# Reading a nanobody interface through its substitutions

The target is the bacterial glycine cleavage system H protein.

Target sequence: MSNPNLKFARTHEWVLSEGETAKVGISDFAVKELTDLVFMQLPGVGSEMKVGEVFGEVESVKAVSDLYGPVSGTVAAVNSELPGNLQWLSDDPFGKGWIAEIKLADRKELEALMSQDEYVKFCESQAH

Starting nanobody, numbered sequentially along the chain: QVQLVESGGGLVQAGGSLRLSCAASGFTSDNKLMRWYRQAPGKEREWVAAIYSDTDGAYYADSVKGRFTISRDNAKNTVYLQMNSLKPEDTAVYYCNVMDLGDWPSPEKYWGQGTQVTVSA

Folding the sequences together gives this model.
């Protein structure tokens, strides 16, 4: 059974909504594709997240990848321990691997994101 | 060569409508995030609307919700911005932007040269 509150962007960020707020992270698929994560720059508390705009970055041994806003909102909290515990992105991507918690600007934006089932199909199309 | 060409700008009275177009060419991927931004004189560039190339879901800034509609025609590689109930504060240069998600994790971003929209009181 898929979680209806868990949604995915095409840039591989996930959004887990709860009422007026949501946690944001990157999917386990993205972590596998980036490989060997070594650095993460978190967003600032109080900053604005906008769809498709950079809110942070993650670095692997191979590349630096920007993190793009999956929805719009104000960053209310960040997982300040995550940069020192990047294994959480692999071990518990939808739990301990959260990057930011935001106050949602518009819950309707969630409707444009992919469900988990849609995201799995999307990732399969990318792997070929 | 990637090219983005905006059109449809002009002078309109408040309450009026304009439809902007952005013709895109040179992309090799069907996986794109297509966006409109605007910049008024003396202000920072402001995000306006976004739509993915493969979904009907659209995103809007609060200042334009209910008045502007973003849409796309993939056969023509064109994205549109229908602007209704225009206000003087909508006066700006409007820019088309496309992020090519086929290059993830390092998507390339492309900008058009902009089209002027002026809304008179």
């Amino acid at each position: 059974m898929s979680n209806p509150n868990l949604k995915f962007a095409r840039t591989h960020e996930w959004v887990l909504s709860e009422g007026e707020t949501a946690k944001v992270g990157i999917s386990d698929f993205a972590v596998k594709e980036l490989t060997d994560l070594v650095f993460m720059q978190l967003p600032g508390v109080g900053s604005e997240m906008k769809v498709g705009e950079v809110f942070g970055e993650v670095e692997s041994v191979k590349a630096v990848s920007d993190l793009y806003g999956p929805v719009s909102g104000t960053v209310a909290a960040v997982n300040s321990e995550l940069p020192g515990n990047l294994q959480w992105l692999s071990d518990d991507p939808f739990g301990k691997g959260w990057i930011a918690e935001i106050k949602l600007a518009d819950r309707k934006e969630l409707e444009a994101l992919m469900s988990q089932d849609e995201y799995v199909k999307f990732c399969e199309s990318q792997a070929h | 060569q990637v090219q983005l060409v905006e059109s449809g700008g002009g002078l309109v009275q408040a309450g009026g409508s304009l439809r902007l177009s952005c013709a895109a060419s040179g992309f090799t991927s069907d996986n794109k995030l297509m966006r409109w931004y605007r910049q008024a004189p003396g202000k920072e560039r402001e995000w306006v609307a976004a739509i993915y190339s493969d979904t009907d879901g659209a995103y809007y800034a609060d200042s334009v919700k209910g008045r502007f509609t973003i849409s796309r025609d993939n056969a023509k590689n064109t994205v549109y911005l229908q602007m209704n109930s225009l206000k003087p504060e909508d006066t700006a240069v409007y820019y088309c932007n496309v992020m090519d998600l086929g290059d993830w994790p390092s998507p390339e971003k492309y900008w058009g040269q902009g089209t002027q929209v002026t809304v008179s009181a």

The structures and binding effects here are computed estimates, not laboratory measurements.

## Variant 1

Q: Would Arg35→Gln, Tyr59→Leu and Ser106→Asn together be predicted to mature the binder's affinity?

A: No, they erode predicted affinity, so the starting design remains the parent sequence, meaning the best so far. In the parent, Arg35 (CDR1) hydrogen-bonds to the target's Gly52 backbone, Tyr59 (CDR2) rests against target Val51, Glu109 and Ala112, and Ser106 (CDR3) grazes target Val64. The variant cannot be placed reliably, and no single substitution can be blamed.

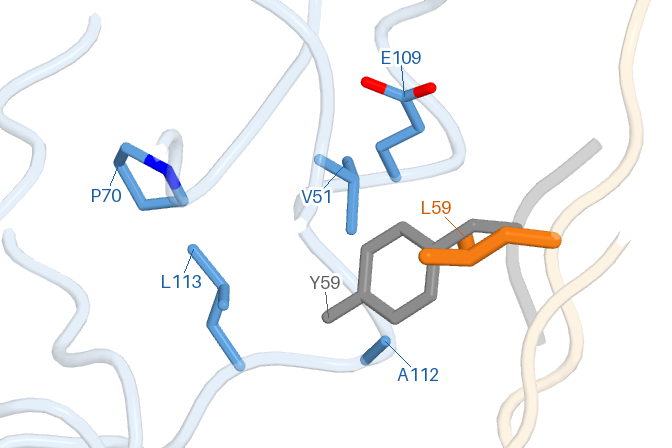
Tyr59→Leu, with the old side chain gray, the new one orange, and target residues including Val51, Glu109 and Ala112 blue. In every panel, a dashed line is a polar contact in that particular model; some don't hold up in repeat predictions, and the text doesn't count them.

## Variant 2

Q: Would Tyr52→Asn be a predicted gain or loss for binding?

A: A large loss. The binder's Tyr52, in CDR2, lies against Arg10 in a target loop, and with asparagine no dependable binding position emerges. Aromatic rings pair well with arginine, and a small amide probably cannot replace that broad surface.

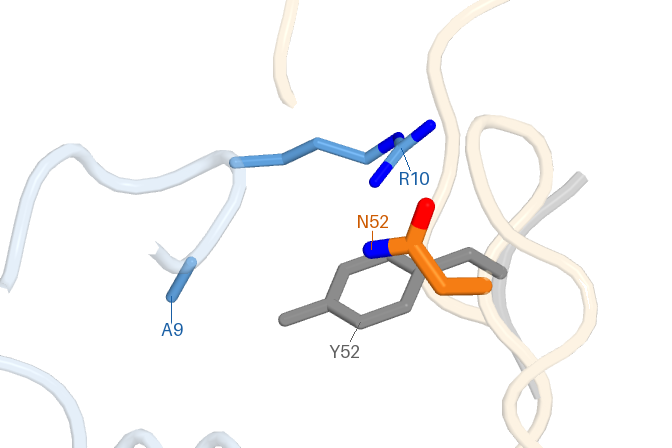
Tyr52→Asn, overlaid on the parent's pose, beside target Ala9 and Arg10.

## Variant 3

Q: Could Asn31→Leu give the binder a tighter modelled hold?

A: Yes, a tighter one, and this variant becomes the parent sequence. Asn31, in CDR1, touches the target's helical Phe122. Leucine keeps that contact and also reaches target Arg10, while the binder's framework Tyr37 settles against target Glu53. A hydrophobic side chain plausibly suits the phenyl ring better than a polar amide does.

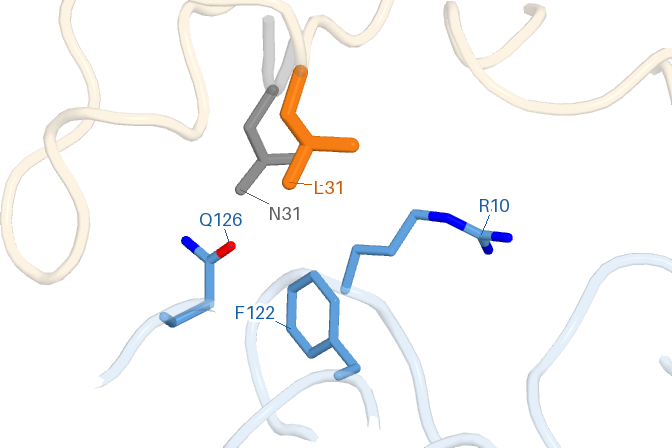
Asn31→Leu among target Arg10, Phe122 and Gln126.

## Variant 4

Q: Is the variant with Met99→Lys, Trp104→Ile and Lys109→Tyr expected to bind less well than the parent sequence?

A: Yes, far less well. All three sit in CDR3. Met99 and Lys109 lean on the target's Tyr68, while Trp104 hydrogen-bonds to the target's Thr11 backbone and nestles among Thr11, His12, Ala30 and Glu33. The variant's placement is uncertain. Losing the large indole is a plausible cause, though it is not tested alone here.

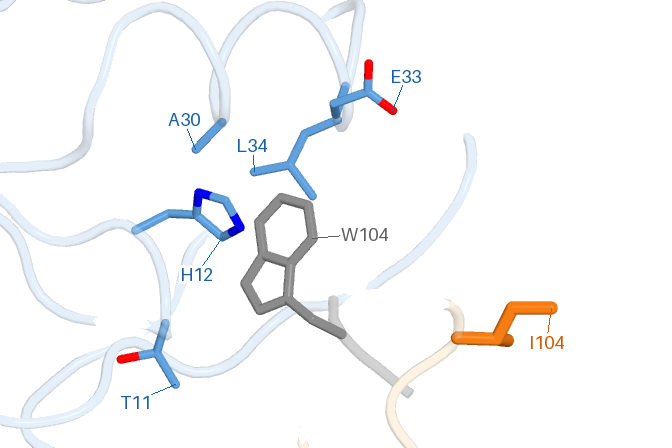
Trp104→Ile, overlaid on the parent's pose, among target Thr11, His12, Ala30, Glu33 and Leu34.

## Variant 5

Q: Is the binder predicted to bind better with Leu31→Tyr?

A: No, about the same, so leucine stays. Tyrosine keeps this CDR1 position against target Phe122 but gives up target Arg10, which the binder's Leu101 now meets. Binder Tyr37 also loses its close fit with target Glu53. Either an aliphatic or an aromatic group seems adequate beside Phe122.

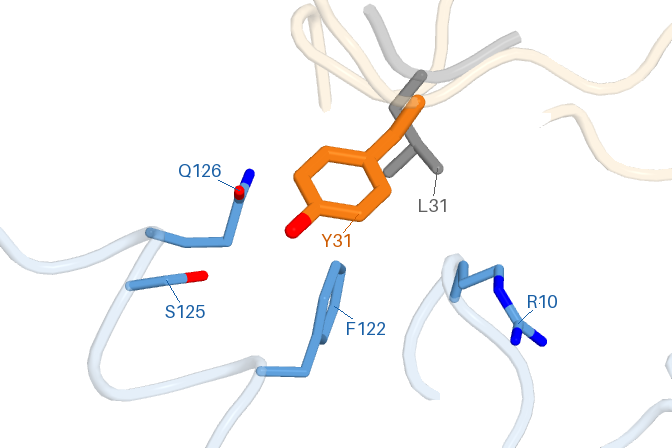
Leu31→Tyr near target Arg10, Phe122, Ser125 and Gln126.

## Variant 6

Q: Does Lys109→Arg hurt or help predicted binding?

A: It hurts badly. The binder's Lys109 lies along Tyr68 on a target strand, and with arginine the model finds no convincing arrangement. The positive charge is preserved, so the bulkier guanidinium group may be at fault, but the contacts do not settle this.

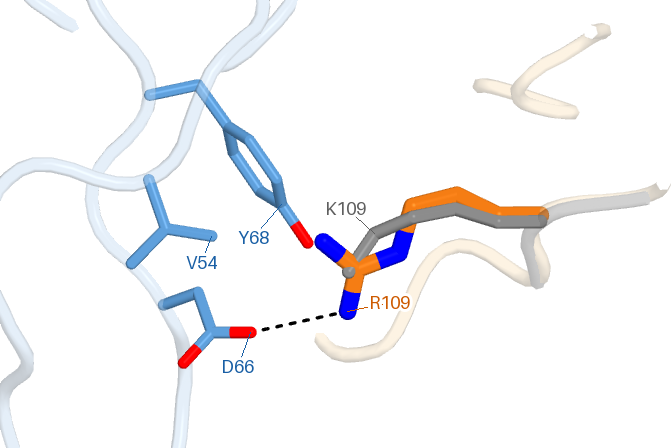
Lys109→Arg near target Val54, Asp66 and Tyr68.

## Variant 7

Q: Would Asp30→Ser, Thr55→Ser and Pro107→Lys count as affinity-maturing in the model?

A: No, predicted affinity falls steeply. Asp30 (CDR1) has no consistent partner, Thr55 (CDR2) only brushes target Arg10, and Pro107 (CDR3) sits against target Tyr68. The variant has no trustworthy pose. Replacing proline could loosen CDR3, but the serines may matter too.

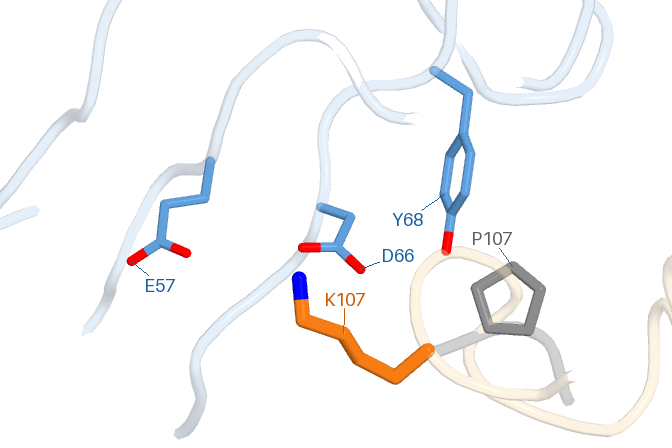
Pro107→Lys, overlaid on the parent's pose, near target Glu57, Asp66 and Tyr68.

## Variant 8

Q: Would Asp54→Glu be a gain or a loss for computed binding?

A: A heavy loss. Asp54, in CDR2, presses against target Arg10 and forms a salt bridge with it. Glutamate carries the same charge, yet the complex becomes uncertain. Its extra methylene probably misplaces the carboxylate, suggesting that reach matters as well as charge.

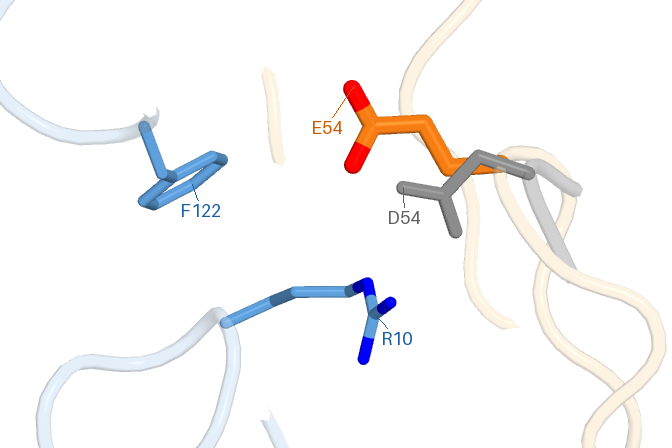
Asp54→Glu, overlaid on the parent's pose, with target Arg10 and Phe122.

## Variant 9

Q: Could Trp104→Phe tighten the binder's predicted hold?

A: No, the hold is much looser, with no reliable pose. Phenylalanine keeps this CDR3 position aromatic, but offers less surface to target Thr11, His12, Ala30 and Glu33. It also lacks the indole NH, the likely donor to the Thr11 backbone. Both shortcomings would apply to the earlier isoleucine too.

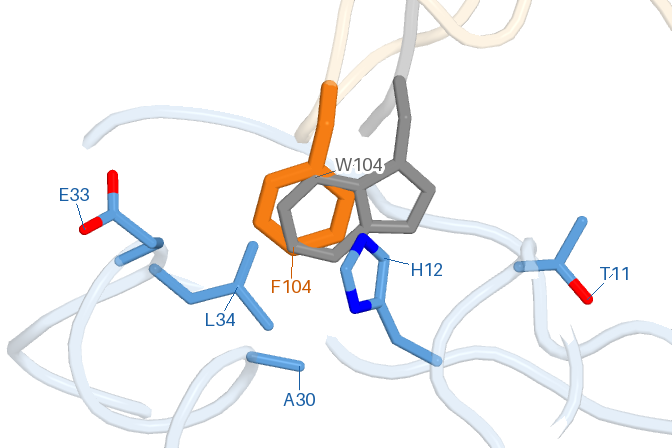
Trp104→Phe among target Thr11, His12, Ala30, Glu33 and Leu34.

## Variant 10

Q: Is the Tyr59→Phe variant predicted to bind less well than the parent sequence?

A: No, it is predicted to bind better and becomes the new parent. This CDR2 ring touches target Val51, Glu109 and Ala112 both before and after, so the contacts alone do not explain the gain. Perhaps the hydroxyl is costly to bury beside valine and alanine.

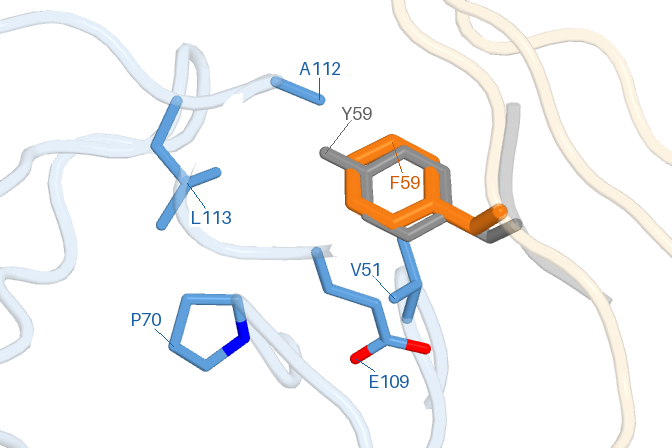
Tyr59→Phe with target Val51, Pro70, Glu109, Ala112 and Leu113.

## Variant 11

Q: Does the modelled binder bind better with Arg35→Lys, Ser106→Asn and Lys109→Gln?

A: Yes, better, and all three enter the parent sequence. In CDR1, Lys35 preserves the hydrogen bond to the target's Gly52 backbone. In CDR3, Asn106 skims target Ser65 as well as Val64, while Gln109 gives up lysine's hydrogen bond to target Tyr68 and only grazes the ring.

Elsewhere, the binder's framework Trp47 gains a hydrogen bond to the target's Val51 backbone and a contact with Glu53, while binder Trp104 loses target Leu34. Closer framework engagement may explain the gain, but the credit belongs to the set.

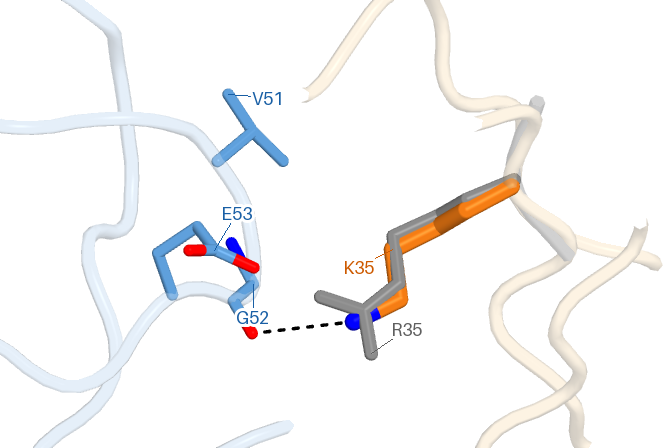
Arg35→Lys beside target Val51, Gly52 and Glu53.

## Variant 12

Q: Are Leu33→Asp, Pro105→Val and Asn106→Gln expected to hurt or help binding?

A: They hurt greatly in the prediction. Leu33 (CDR1) lightly touches target Val51 and Gly52, whereas aspartate forms a salt bridge with target Arg10. In CDR3, Val105 trades proline's contact with target Leu34 for a backbone hydrogen bond to Ser65, and Gln106 meets target Ala63.

The binder shifts. Its Glu44 and Arg45 form salt bridges with target Lys50 and Glu53, and its Tyr37 exchanges target Glu53 for the Val51 backbone. Its Lys35 loses the bond to target Gly52. The new pairings apparently do not make up for the disturbed fit.

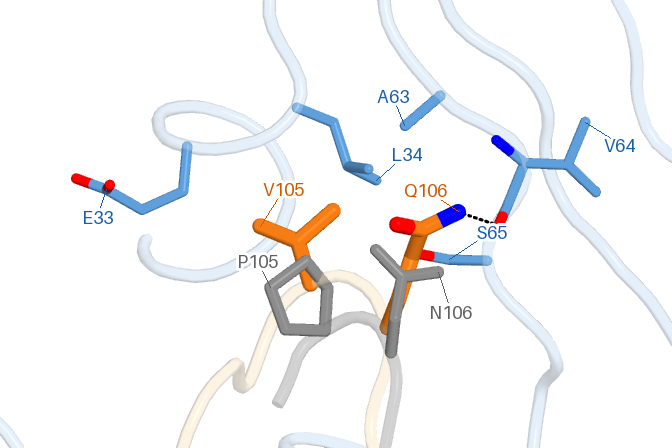
Pro105→Val and Asn106→Gln with target Glu33, Leu34, Ala63, Val64 and Ser65.

## Variant 13

Q: Would Gly57→Leu, Ala58→Thr and Gly102→Ala mature the computed affinity?

A: No, they erode it severely. At CDR2 position 57, leucine turns a faint touch on target Ala112 into firm contact with Glu111 and Ala112. Positions 58 (CDR2) and 102 (CDR3) have no steady partner before or after. The contacts do not explain the loss, although the loops may need the backbone freedom of one or both glycines.

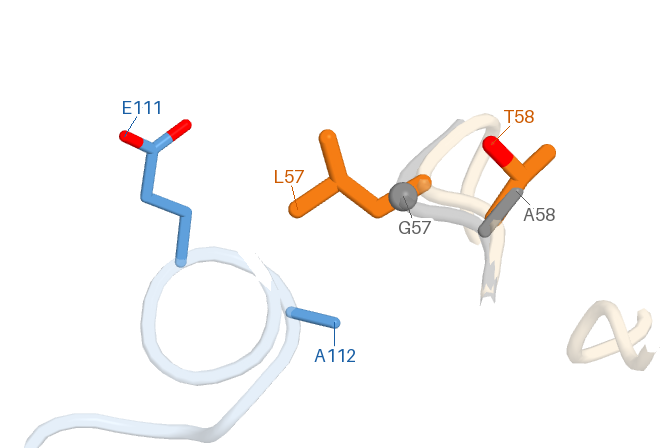
Gly57→Leu and Ala58→Thr near target Glu111 and Ala112.

## Variant 14

Q: Would Tyr52→Phe, Asp54→Tyr and Met99→Gln be a predicted gain or loss?

A: A large loss, leaving the pose unresolved. The CDR2 substitutions alter two partners of target Arg10, removing a hydroxyl and the salt-bridging charge. In CDR3, glutamine puts a polar amide where methionine meets target Tyr68. Losing Asp54 is a reasonable suspect given the glutamate result, but the three effects cannot be separated.

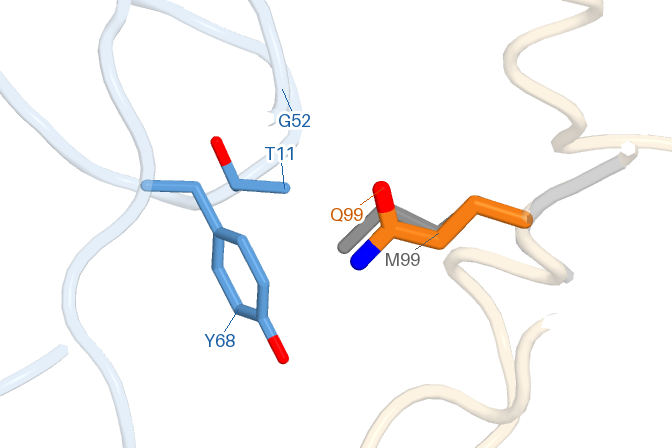
Met99→Gln, overlaid on the parent's pose, near target Thr11, Gly52 and Tyr68.

## Variant 15

Q: Could Thr55→Ser give a tighter hold in the model?

A: No, a far looser one, with no credible placement. Thr55 only brushes target Arg10 and Ala112, so its contacts offer little explanation. Its branched side chain may help shape CDR2 beside the binder's Asp54. This substitution could also have contributed to the loss in variant 7.

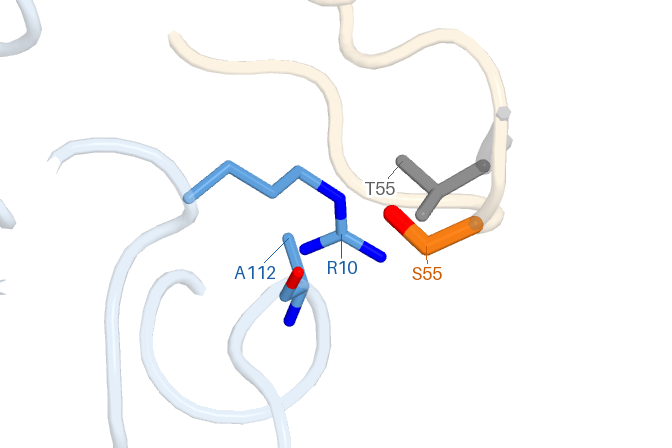
Thr55→Ser, overlaid on the parent's pose, with target Arg10 and Ala112.

## Variant 16

Q: Is the variant with Leu33→Tyr, Met99→Ser and Leu101→Asn expected to bind less well than the parent sequence?

A: Yes, much less well, and its position is uncertain. Leu33 (CDR1) skims target Val51 and Gly52. In CDR3, Met99 rests on target Tyr68, and Leu101 grazes target Arg10 and Thr11. Added bulk at 33 or lost hydrophobic surface at 99 and 101 could be responsible.

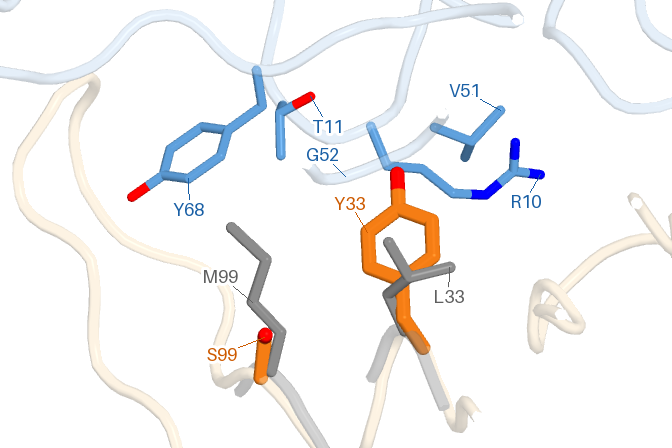
Leu33→Tyr and Met99→Ser, overlaid on the parent's pose, with target Arg10, Thr11, Val51, Gly52 and Tyr68.

## The final design

Variant 11 is the best overall, carrying Asn31→Leu, Arg35→Lys, Tyr59→Phe, Ser106→Asn and Lys109→Gln. It is predicted to bind far better than the starting design, with a confidently modelled interface.

Final sequence: QVQLVESGGGLVQAGGSLRLSCAASGFTSDLKLMKWYRQAPGKEREWVAAIYSDTDGAFYADSVKGRFTISRDNAKNTVYLQMNSLKPEDTAVYYCNVMDLGDWPNPEQYWGQGTQVTVSA

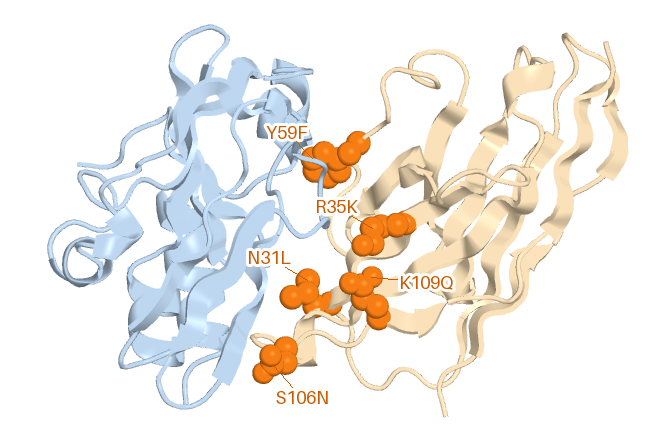
The final complex, with the target pale blue, the binder pale orange and side chains that differ from the start as orange spheres.

## What the target wants

The predictions favor binder Tyr52 and Asp54 against target Arg10, and Trp104 beside target Thr11 and His12. They favor leucine or tyrosine at 31 against target Phe122, and phenylalanine at 59 against target Val51, Glu109 and Ala112.

In the favored pose, binder Lys35, Tyr37 and Trp47 supply hydrogen bonds along target Val51 to Glu53, and binder Lys65 pairs with target Asp106. The binder's nonpolar Met99 and Pro107 cover target Tyr68, and Pro105 meets target Leu34, though these three are only ever changed in combinations.

The predictions argue against shrinking the binder's Tyr52 or Trp104, lengthening Asp54, trimming Thr55 or placing arginine at 109. They also suggest caution with loop glycines and prolines, and with added contacts that displace the existing fit.